Scientist: The target is a multi-ubiquitin domain-containing protein from Nitrososphaerota, possibly just one domain of it.

Target sequence: MFLTFLLTTRLSIEKPLRFVMTEEKQKQEMTKVIFVNKVQIRVEQDTLLGKEILQLAGFNPQEYDLYLNEGGSQGKKIGPDESVRIKNGLRFNAIRREVPYG

Starting minibinder, our template: LRARVELALRMHEEYRRRQAQQQQSQQSAAQRRLYRTLFSTLRSIRRILERAGAENDEELREYKNIVDYMLEDLEEDQ

In silico complex, binder last:
């Protein structure tokens, strides 16, 4: 079984292996990585809504606000329906909504 | 270059996963070794990106943003 799998894969995959390598390389170039609360999120879309970013990171958009960190200061708040162009290395913070004192 | 950044991303994810499992100040020798290897790898990649002119190329700058974040994250854990 192990040897049979290798032989069959080698014969059948010579052209598909080149396709797979090319496709994998192309897929890596299109896949971007962002960070939400220090968690790596891999994204293939060019744009996402704020609520979608929260959902991908596992946060309830009804309970969390999303902030985009821009260079070491407290970030810009991203609305749940606000479209964000995705680039590698974007840093987001998901912060739980709290009822204000008062 | 992309392959090196991808390797570092996988190492960083593994480092974070292991740290969450340990949940406290207990660190194994393996975890300390993973930290040092990851840190060294990231610094090497950052140097390559700087020599390649990352401030003058948007794609390289984006890779540098990823590397810089992981270095900052590791430094905060100290």
């Amino acid at each position: 079984m192990f040897l049979t799998f290798l032989l069959t894969t080698r014969l059948s995959i010579e052209k598909p292996l080149r396709f797979v390598m090319t496709e994998e390389k192309q897929k890596q170039e299109m896949t971007k990585v962002i960070f939400v609360n220090k968690v790596q999120i891999r994204v293939e879309q060019d744009t996402l809504l704020g609520k979608e970013i929260l959902q991908l990171a596992g946060f309830n958009p009804q309970e969390y606000d999303l902030y985009l960190n821009e260079g070491g200061s407290q970030g810009k708040k991203i609305g749940p329906d606000e479209s964000v162009r995705i680039k590698n290395g974007l840093r987001f913070n998901a912060i739980r909504r709290e009822v204000p004192y008062g | 270059l992309r392959a090196r950044v991808e390797l570092a991303l996988r190492m960083h994810e593994e480092y974070r996963r292991r740290q969450a499992q340990q949940q406290q100040s207990q660190q194994s020798a393996a975890q300390r070794r993973l930290y040092r290897t990851l840190f060294s790898t990231l610094r090497s990649i950052r140097r390559i990106l700087e020599r390649a002119g990352a401030e003058n190329d948007e794609e390289l700058r984006e890779y540098k943003n990823i590397v810089d974040y992981m270095l900052e994250d590791l430094e905060e854990d100290q």

Colleague: The structures are computed rather than measured, so every effect on binding is a prediction.

Scientist: Binder Arg16, in the first helix, lies near the target's Lys38, positive beside positive. After Arg16 to Gln, does the binder hold on more or less avidly?

Colleague: Apparently neither; predicted binding looks unchanged, and the template stays. Gln16 removes the repulsion and hydrogen-bonds to the Lys38 backbone, but binder Arg2 loses its salt bridge with target Glu29. The effects may cancel.

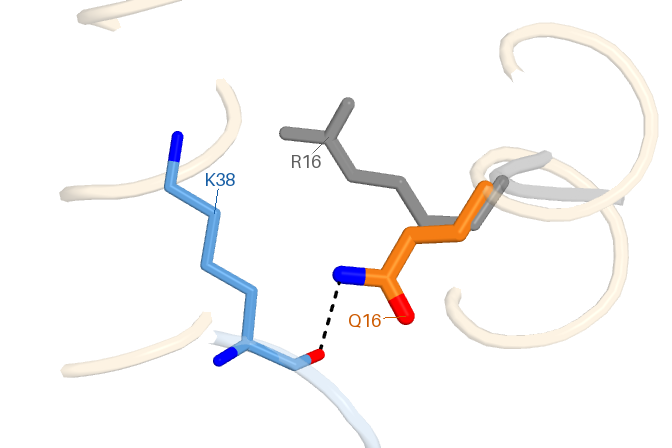
Arg16 to Gln beside target Lys38, with the old side chain gray, the new one orange and target residues blue. Dashes in these pictures mark polar contacts in a single prediction; only those that persist from model to model count as bonds in the text.

Scientist: Binder Leu9 packs against target Val33 and Gln40, with a backbone hydrogen bond to Gln40. Glu62, in the third helix, rests against target Lys87 and Asn88 and hydrogen-bonds to the Asn88 backbone. What is the net effect of Leu9 to Met with Glu62 to His?

Colleague: A net loss in predicted binding. The mutant has no reliable placement on the target, and neither replacement can be blamed individually.

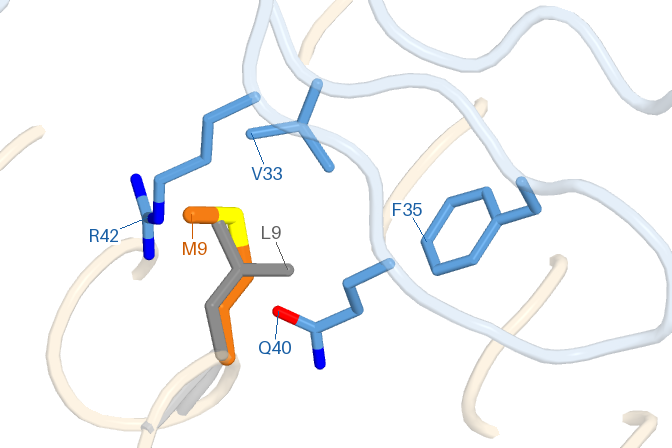
Leu9 to Met, with target Val33, Phe35, Gln40 and Arg42.

Scientist: Binder Asp73, also in the third helix, packs on target Lys38 and forms a salt bridge with it. Does Asp73 to Val, together with Glu62 to Gly, make the binder stick better?

Colleague: Yes, modelled binding improves, and this mutant becomes the template. Gly62 only grazes target Asn88 and Gly89, Val73 still packs on Lys38, and binder Arg16 no longer crowds that lysine's charge. Valine may suit the hydrocarbon stem of lysine, while glycine may let the helix settle closer. The credit belongs to the pair.

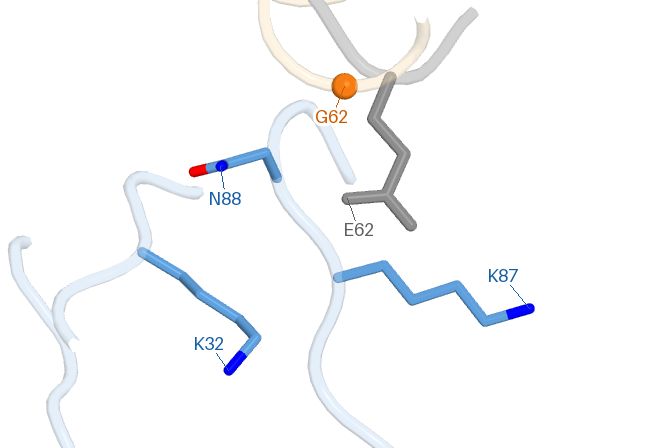
Glu62 to Gly, with target Lys32, Lys87 and Asn88.

Scientist: Binder Asn65 sits against Gly89 in a target loop. Does Asn65 to Lys cost us anything?

Colleague: Yes, much of the predicted binding is lost, and the docking becomes uncertain. Glycine has no side chain, so position 65 faces the target's backbone, where a long lysine may not fit.

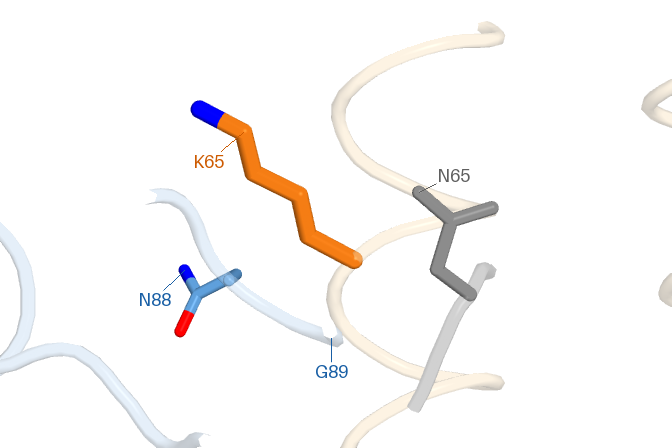
Asn65 to Lys, with target Asn88 and Gly89.

Scientist: Binder Glu6, in the first helix, forms a salt bridge with target Arg42. Would Glu6 to Met be worth keeping?

Colleague: No, computed binding declines, with no dependable pose. Neutral methionine cannot pair with arginine's charge, so that salt bridge probably helps anchor the helix.

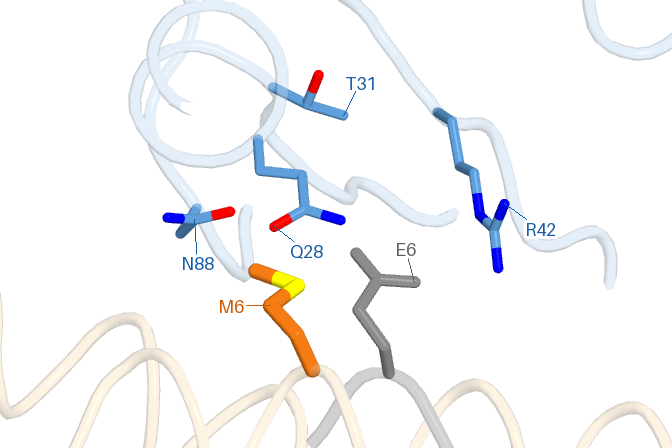
Glu6 to Met, with target Gln28, Thr31, Arg42 and Asn88.

Scientist: Binder Glu72 makes another salt bridge, with target Arg91. Is binding more or less avid after Glu72 to Pro?

Colleague: Far less avid, the prediction suggests, and the binder's position is unresolved. Proline removes the charge and lacks the backbone NH that a helix uses for hydrogen bonding. A distorted third helix could matter as much as the missing bridge.

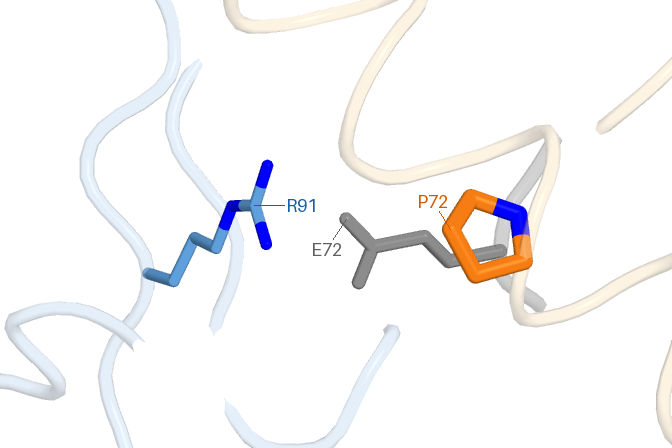
Glu72 to Pro, with target Arg91.

Scientist: Binder Glu76 pairs with target Lys38, as Glu6 does with Arg42. What is the net effect of Glu6 to Leu with Glu76 to Leu?

Colleague: A predicted net loss, without a convincing complex. Both salt bridges become impossible. That fits the methionine result at position 6, but leaves the contribution of Glu76 unknown.

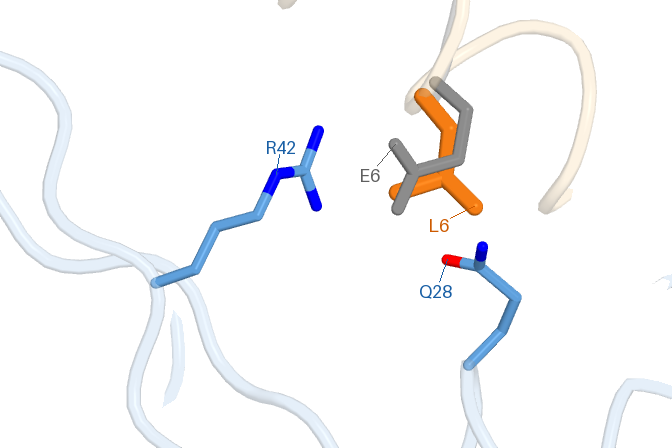
Glu6 to Leu, with target Gln28 and Arg42.

Scientist: Binder Ile66 packs against target Phe35 and Asn88. Does Ile66 to Asn improve the grip?

Colleague: No, it makes modelled binding much worse, and no clear pose emerges. The aromatic ring of Phe35 likely needs a nonpolar partner. Asparagine offers a polar amide that is costly to bury without hydrogen bonds.

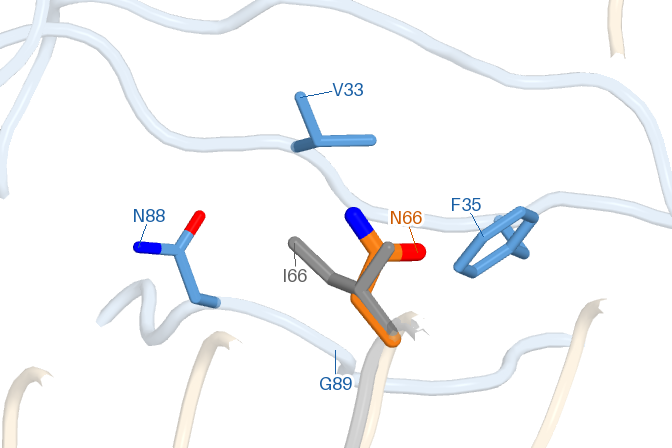
Ile66 to Asn, with target Val33, Phe35, Asn88 and Gly89.

Scientist: Back to binder Asn65, against target Gly89. Is there any cost to Asn65 to Tyr?

Colleague: Yes, a large one in predicted binding, and the mutant cannot be placed reliably. Tyrosine and lysine differ chemically, but both are bigger than asparagine, which points to limited room beside that loop.

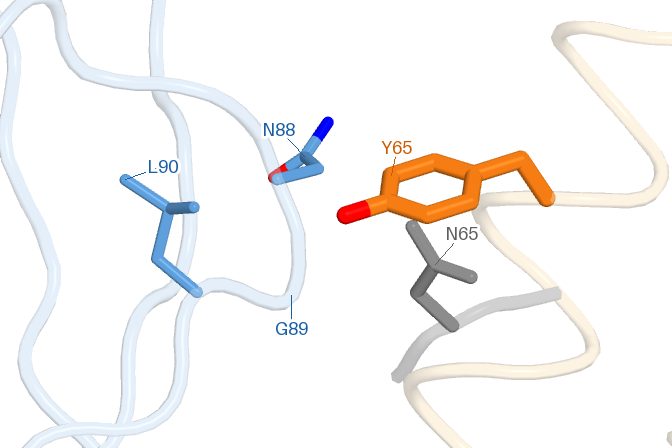
Asn65 to Tyr, with target Asn88, Gly89 and Leu90.

Scientist: In the template's first helix, Glu13 just brushes target Gln40, and Arg16 just brushes Lys38. Would Glu13 to Val with Arg16 to Leu be worth adopting?

Colleague: No, computed binding falls sharply, and the arrangement is uncertain. Such faint contacts don't explain it. Two greasy residues on an exposed edge, or valine's poor fit in helices, might be responsible.

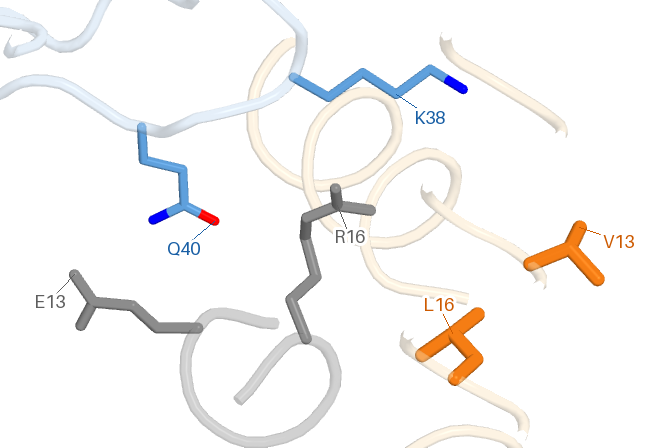
Glu13 to Val and Arg16 to Leu, with target Lys38 and Gln40.

Scientist: Binder Leu9 lies against target Val33 and Gln40. After Leu9 to Asn alone, is binding more or less avid?

Colleague: Much less avid, it seems, with no trustworthy pose predicted. Asparagine branches much as leucine does but is shorter and polar, so it probably fails to provide the nonpolar cover that suits Val33.

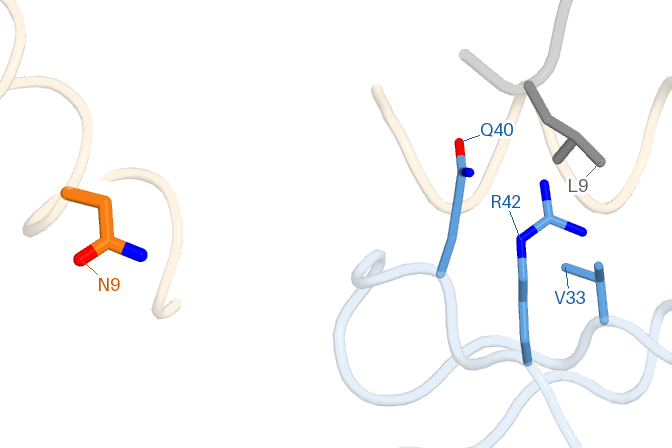
Leu9 to Asn, with target Val33, Gln40 and Arg42.

Scientist: Binder Tyr63 makes only glancing contact with target Asn88, while Glu76 has its salt bridge to Lys38. What is the net effect of Tyr63 to Asp with Glu76 to Phe?

Colleague: A net loss in modelled binding, and the docking is unclear. Phenylalanine cannot keep the bridge, and aspartate may destabilize the binder's own helix. Either could account for it.

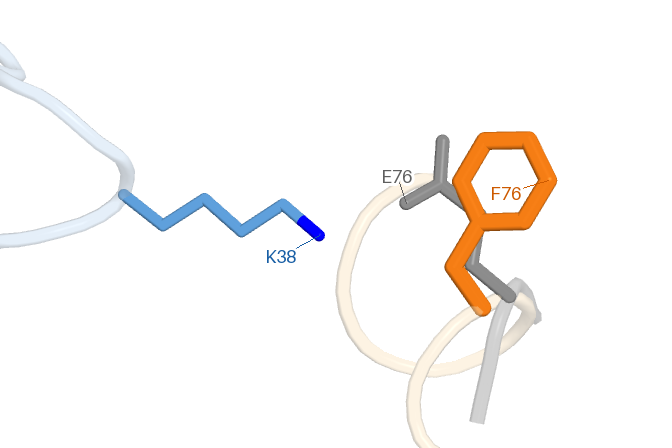
Glu76 to Phe, with target Lys38.

Scientist: Does Leu9 to Tyr, at the binder's contact with target Val33 and Gln40, make it stick better?

Colleague: No, predicted binding is far worse, and the mutant finds no definite seat. The ring may be too bulky. Taken with asparagine, this suggests the site selects for size as well as nonpolar character.

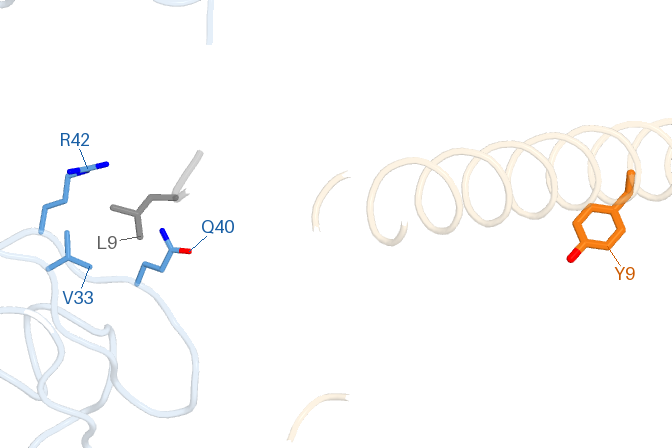
Leu9 to Tyr, with target Val33, Gln40 and Arg42.

Scientist: Binder Arg16 only skims target Lys38. Does reversing its charge, Arg16 to Asp, cost anything?

Colleague: No cost; computed binding holds, and the template stays. Asp16 also just skims Lys38, forming no salt bridge, while binder Glu13 now packs on target Gln40. As with glutamine, position 16 looks too peripheral for its charge to matter much.

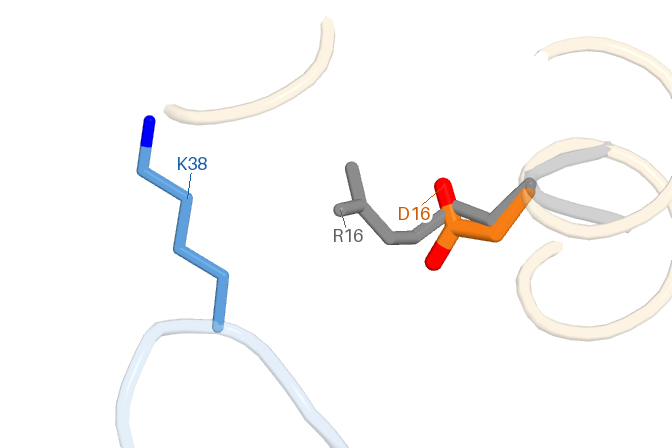
Arg16 to Asp, with target Lys38.

Scientist: Take binder Leu9, on target Val33 and Gln40, and Tyr63, at the fringe of Asn88. Would Leu9 to Met with Tyr63 to Asp be worth keeping?

Colleague: No, predicted binding declines, leaving the pose in doubt. Each replacement has appeared in another weakened pair, but neither alone, so their effects remain entangled.

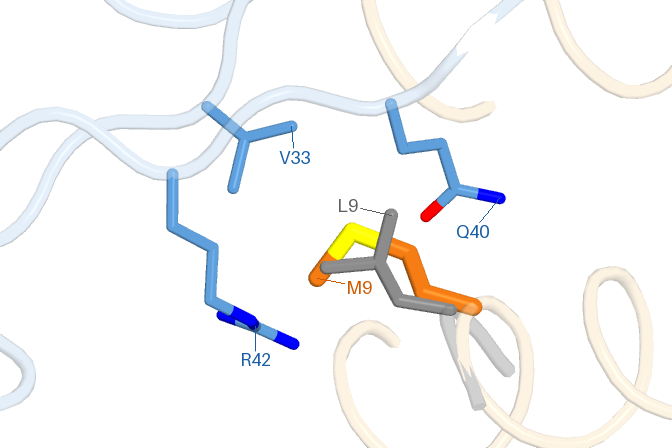
Leu9 to Met, with target Val33, Gln40 and Arg42.

Scientist: Binder Gln27 sits in a loop and has no consistent contact with the target. Is binding more or less avid after Gln27 to Met?

Colleague: More avid, the prediction suggests, and Met27 joins the template. It makes no consistent contact either, though binder Arg2 now packs on target Gln28. The effect is presumably indirect; the contacts offer no clear explanation.

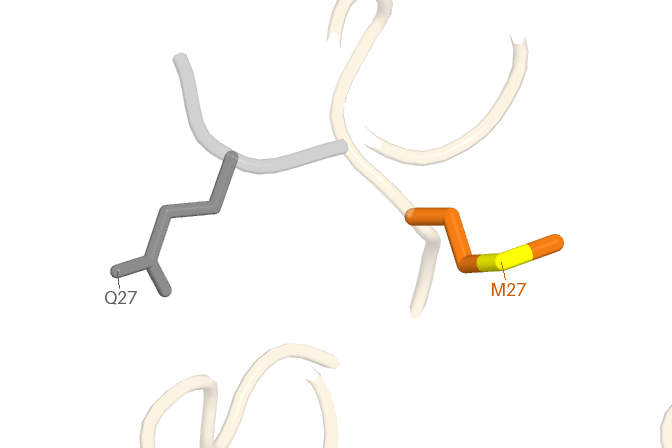
Gln27 to Met, with no target residue close enough to draw.

Scientist: What is the net effect of Leu9 to Ile, against target Val33 and Gln40, with Tyr63 to Gln, at the edge of Asn88?

Colleague: A large net loss in modelled binding, with no settled placement. Isoleucine branches nearer the backbone than leucine and might pack differently, but losing Tyr63 could also be the cause.

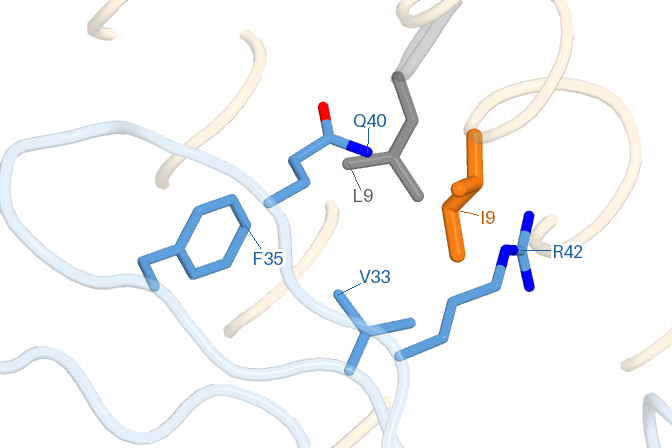
Leu9 to Ile, with target Val33, Phe35, Gln40 and Arg42.

Scientist: Binder Gly62 lightly touches target Asn88 and Gly89. Does Gly62 to Ile give a better hold?

Colleague: No, expected binding is much worse, and the pose is unreliable. A rigid, branched side chain may collide with that loop. The starting design accommodates glutamate here, perhaps because it is flexible and can hydrogen-bond to Asn88.

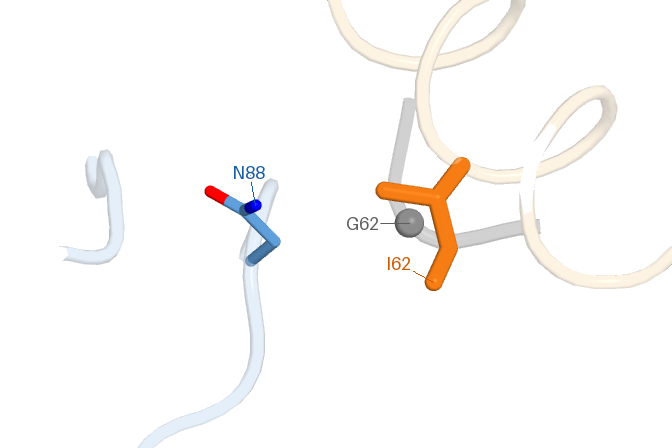
Gly62 to Ile, with target Asn88.

Scientist: Binder His12, in the first helix, hydrogen-bonds to target Gln40 in the starting design but hardly reaches it in the template. Does His12 to Tyr cost us anything?

Colleague: No, it brings a large predicted gain, and this mutant becomes the template. Tyr12 packs against target Phe35 and Lys38 and hydrogen-bonds to the Lys38 backbone. Its longer side chain apparently extends the nonpolar cover around Phe35 while finding a polar partner.

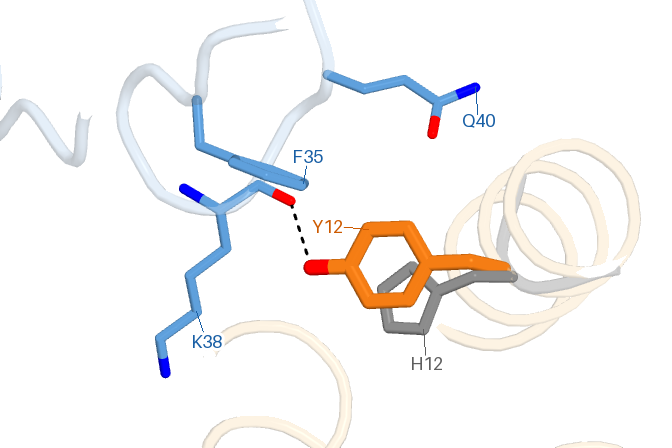
His12 to Tyr, with target Phe35, Lys38 and Gln40.

Scientist: Which design comes out best overall?

Colleague: That last one, carrying His12 to Tyr, Gln27 to Met, Glu62 to Gly and Asp73 to Val. Its interface is confidently modelled, and its predicted binding is far better than the start's.

Final sequence: LRARVELALRMYEEYRRRQAQQQQSQMSAAQRRLYRTLFSTLRSIRRILERAGAENDEELRGYKNIVDYMLEVLEEDQ

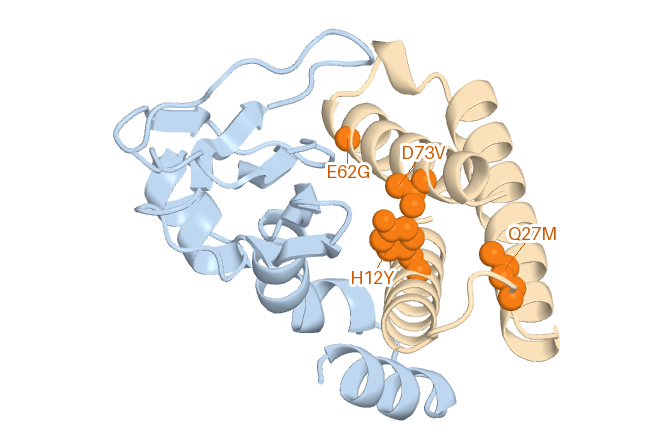
The final complex, target pale blue and binder pale orange, with side chains that differ from the start as orange spheres.

Scientist: So what does this target want from a binder?

Colleague: The predictions favor a nonpolar center supplied by two helices. Binder Leu9 covers target Val33 and Gln40, while Tyr12, Ile66, Tyr69 and Met70 gather around target Phe35, although positions 69 and 70 are untested. Position 12 benefits from an aromatic side chain that can also hydrogen-bond to the Lys38 backbone.

Around that center, they favor acidic residues facing the target's positive charges: Glu6 for Arg42, Glu72 for Arg91 and Glu76 for Lys38, with the cleanest evidence at position 6. Beside the target's Asn88 and Gly89 they favor compact residues, Asn65 and Gly62, the latter supported together with Val73 against Lys38. Position 16 tolerates several polar residues, and Met27 helps for unclear reasons.

They argue against asparagine at 9 or 66, a large ring at 9, a long or bulky side chain at 65, isoleucine at 62, removing the charge at 6, and proline within the third helix.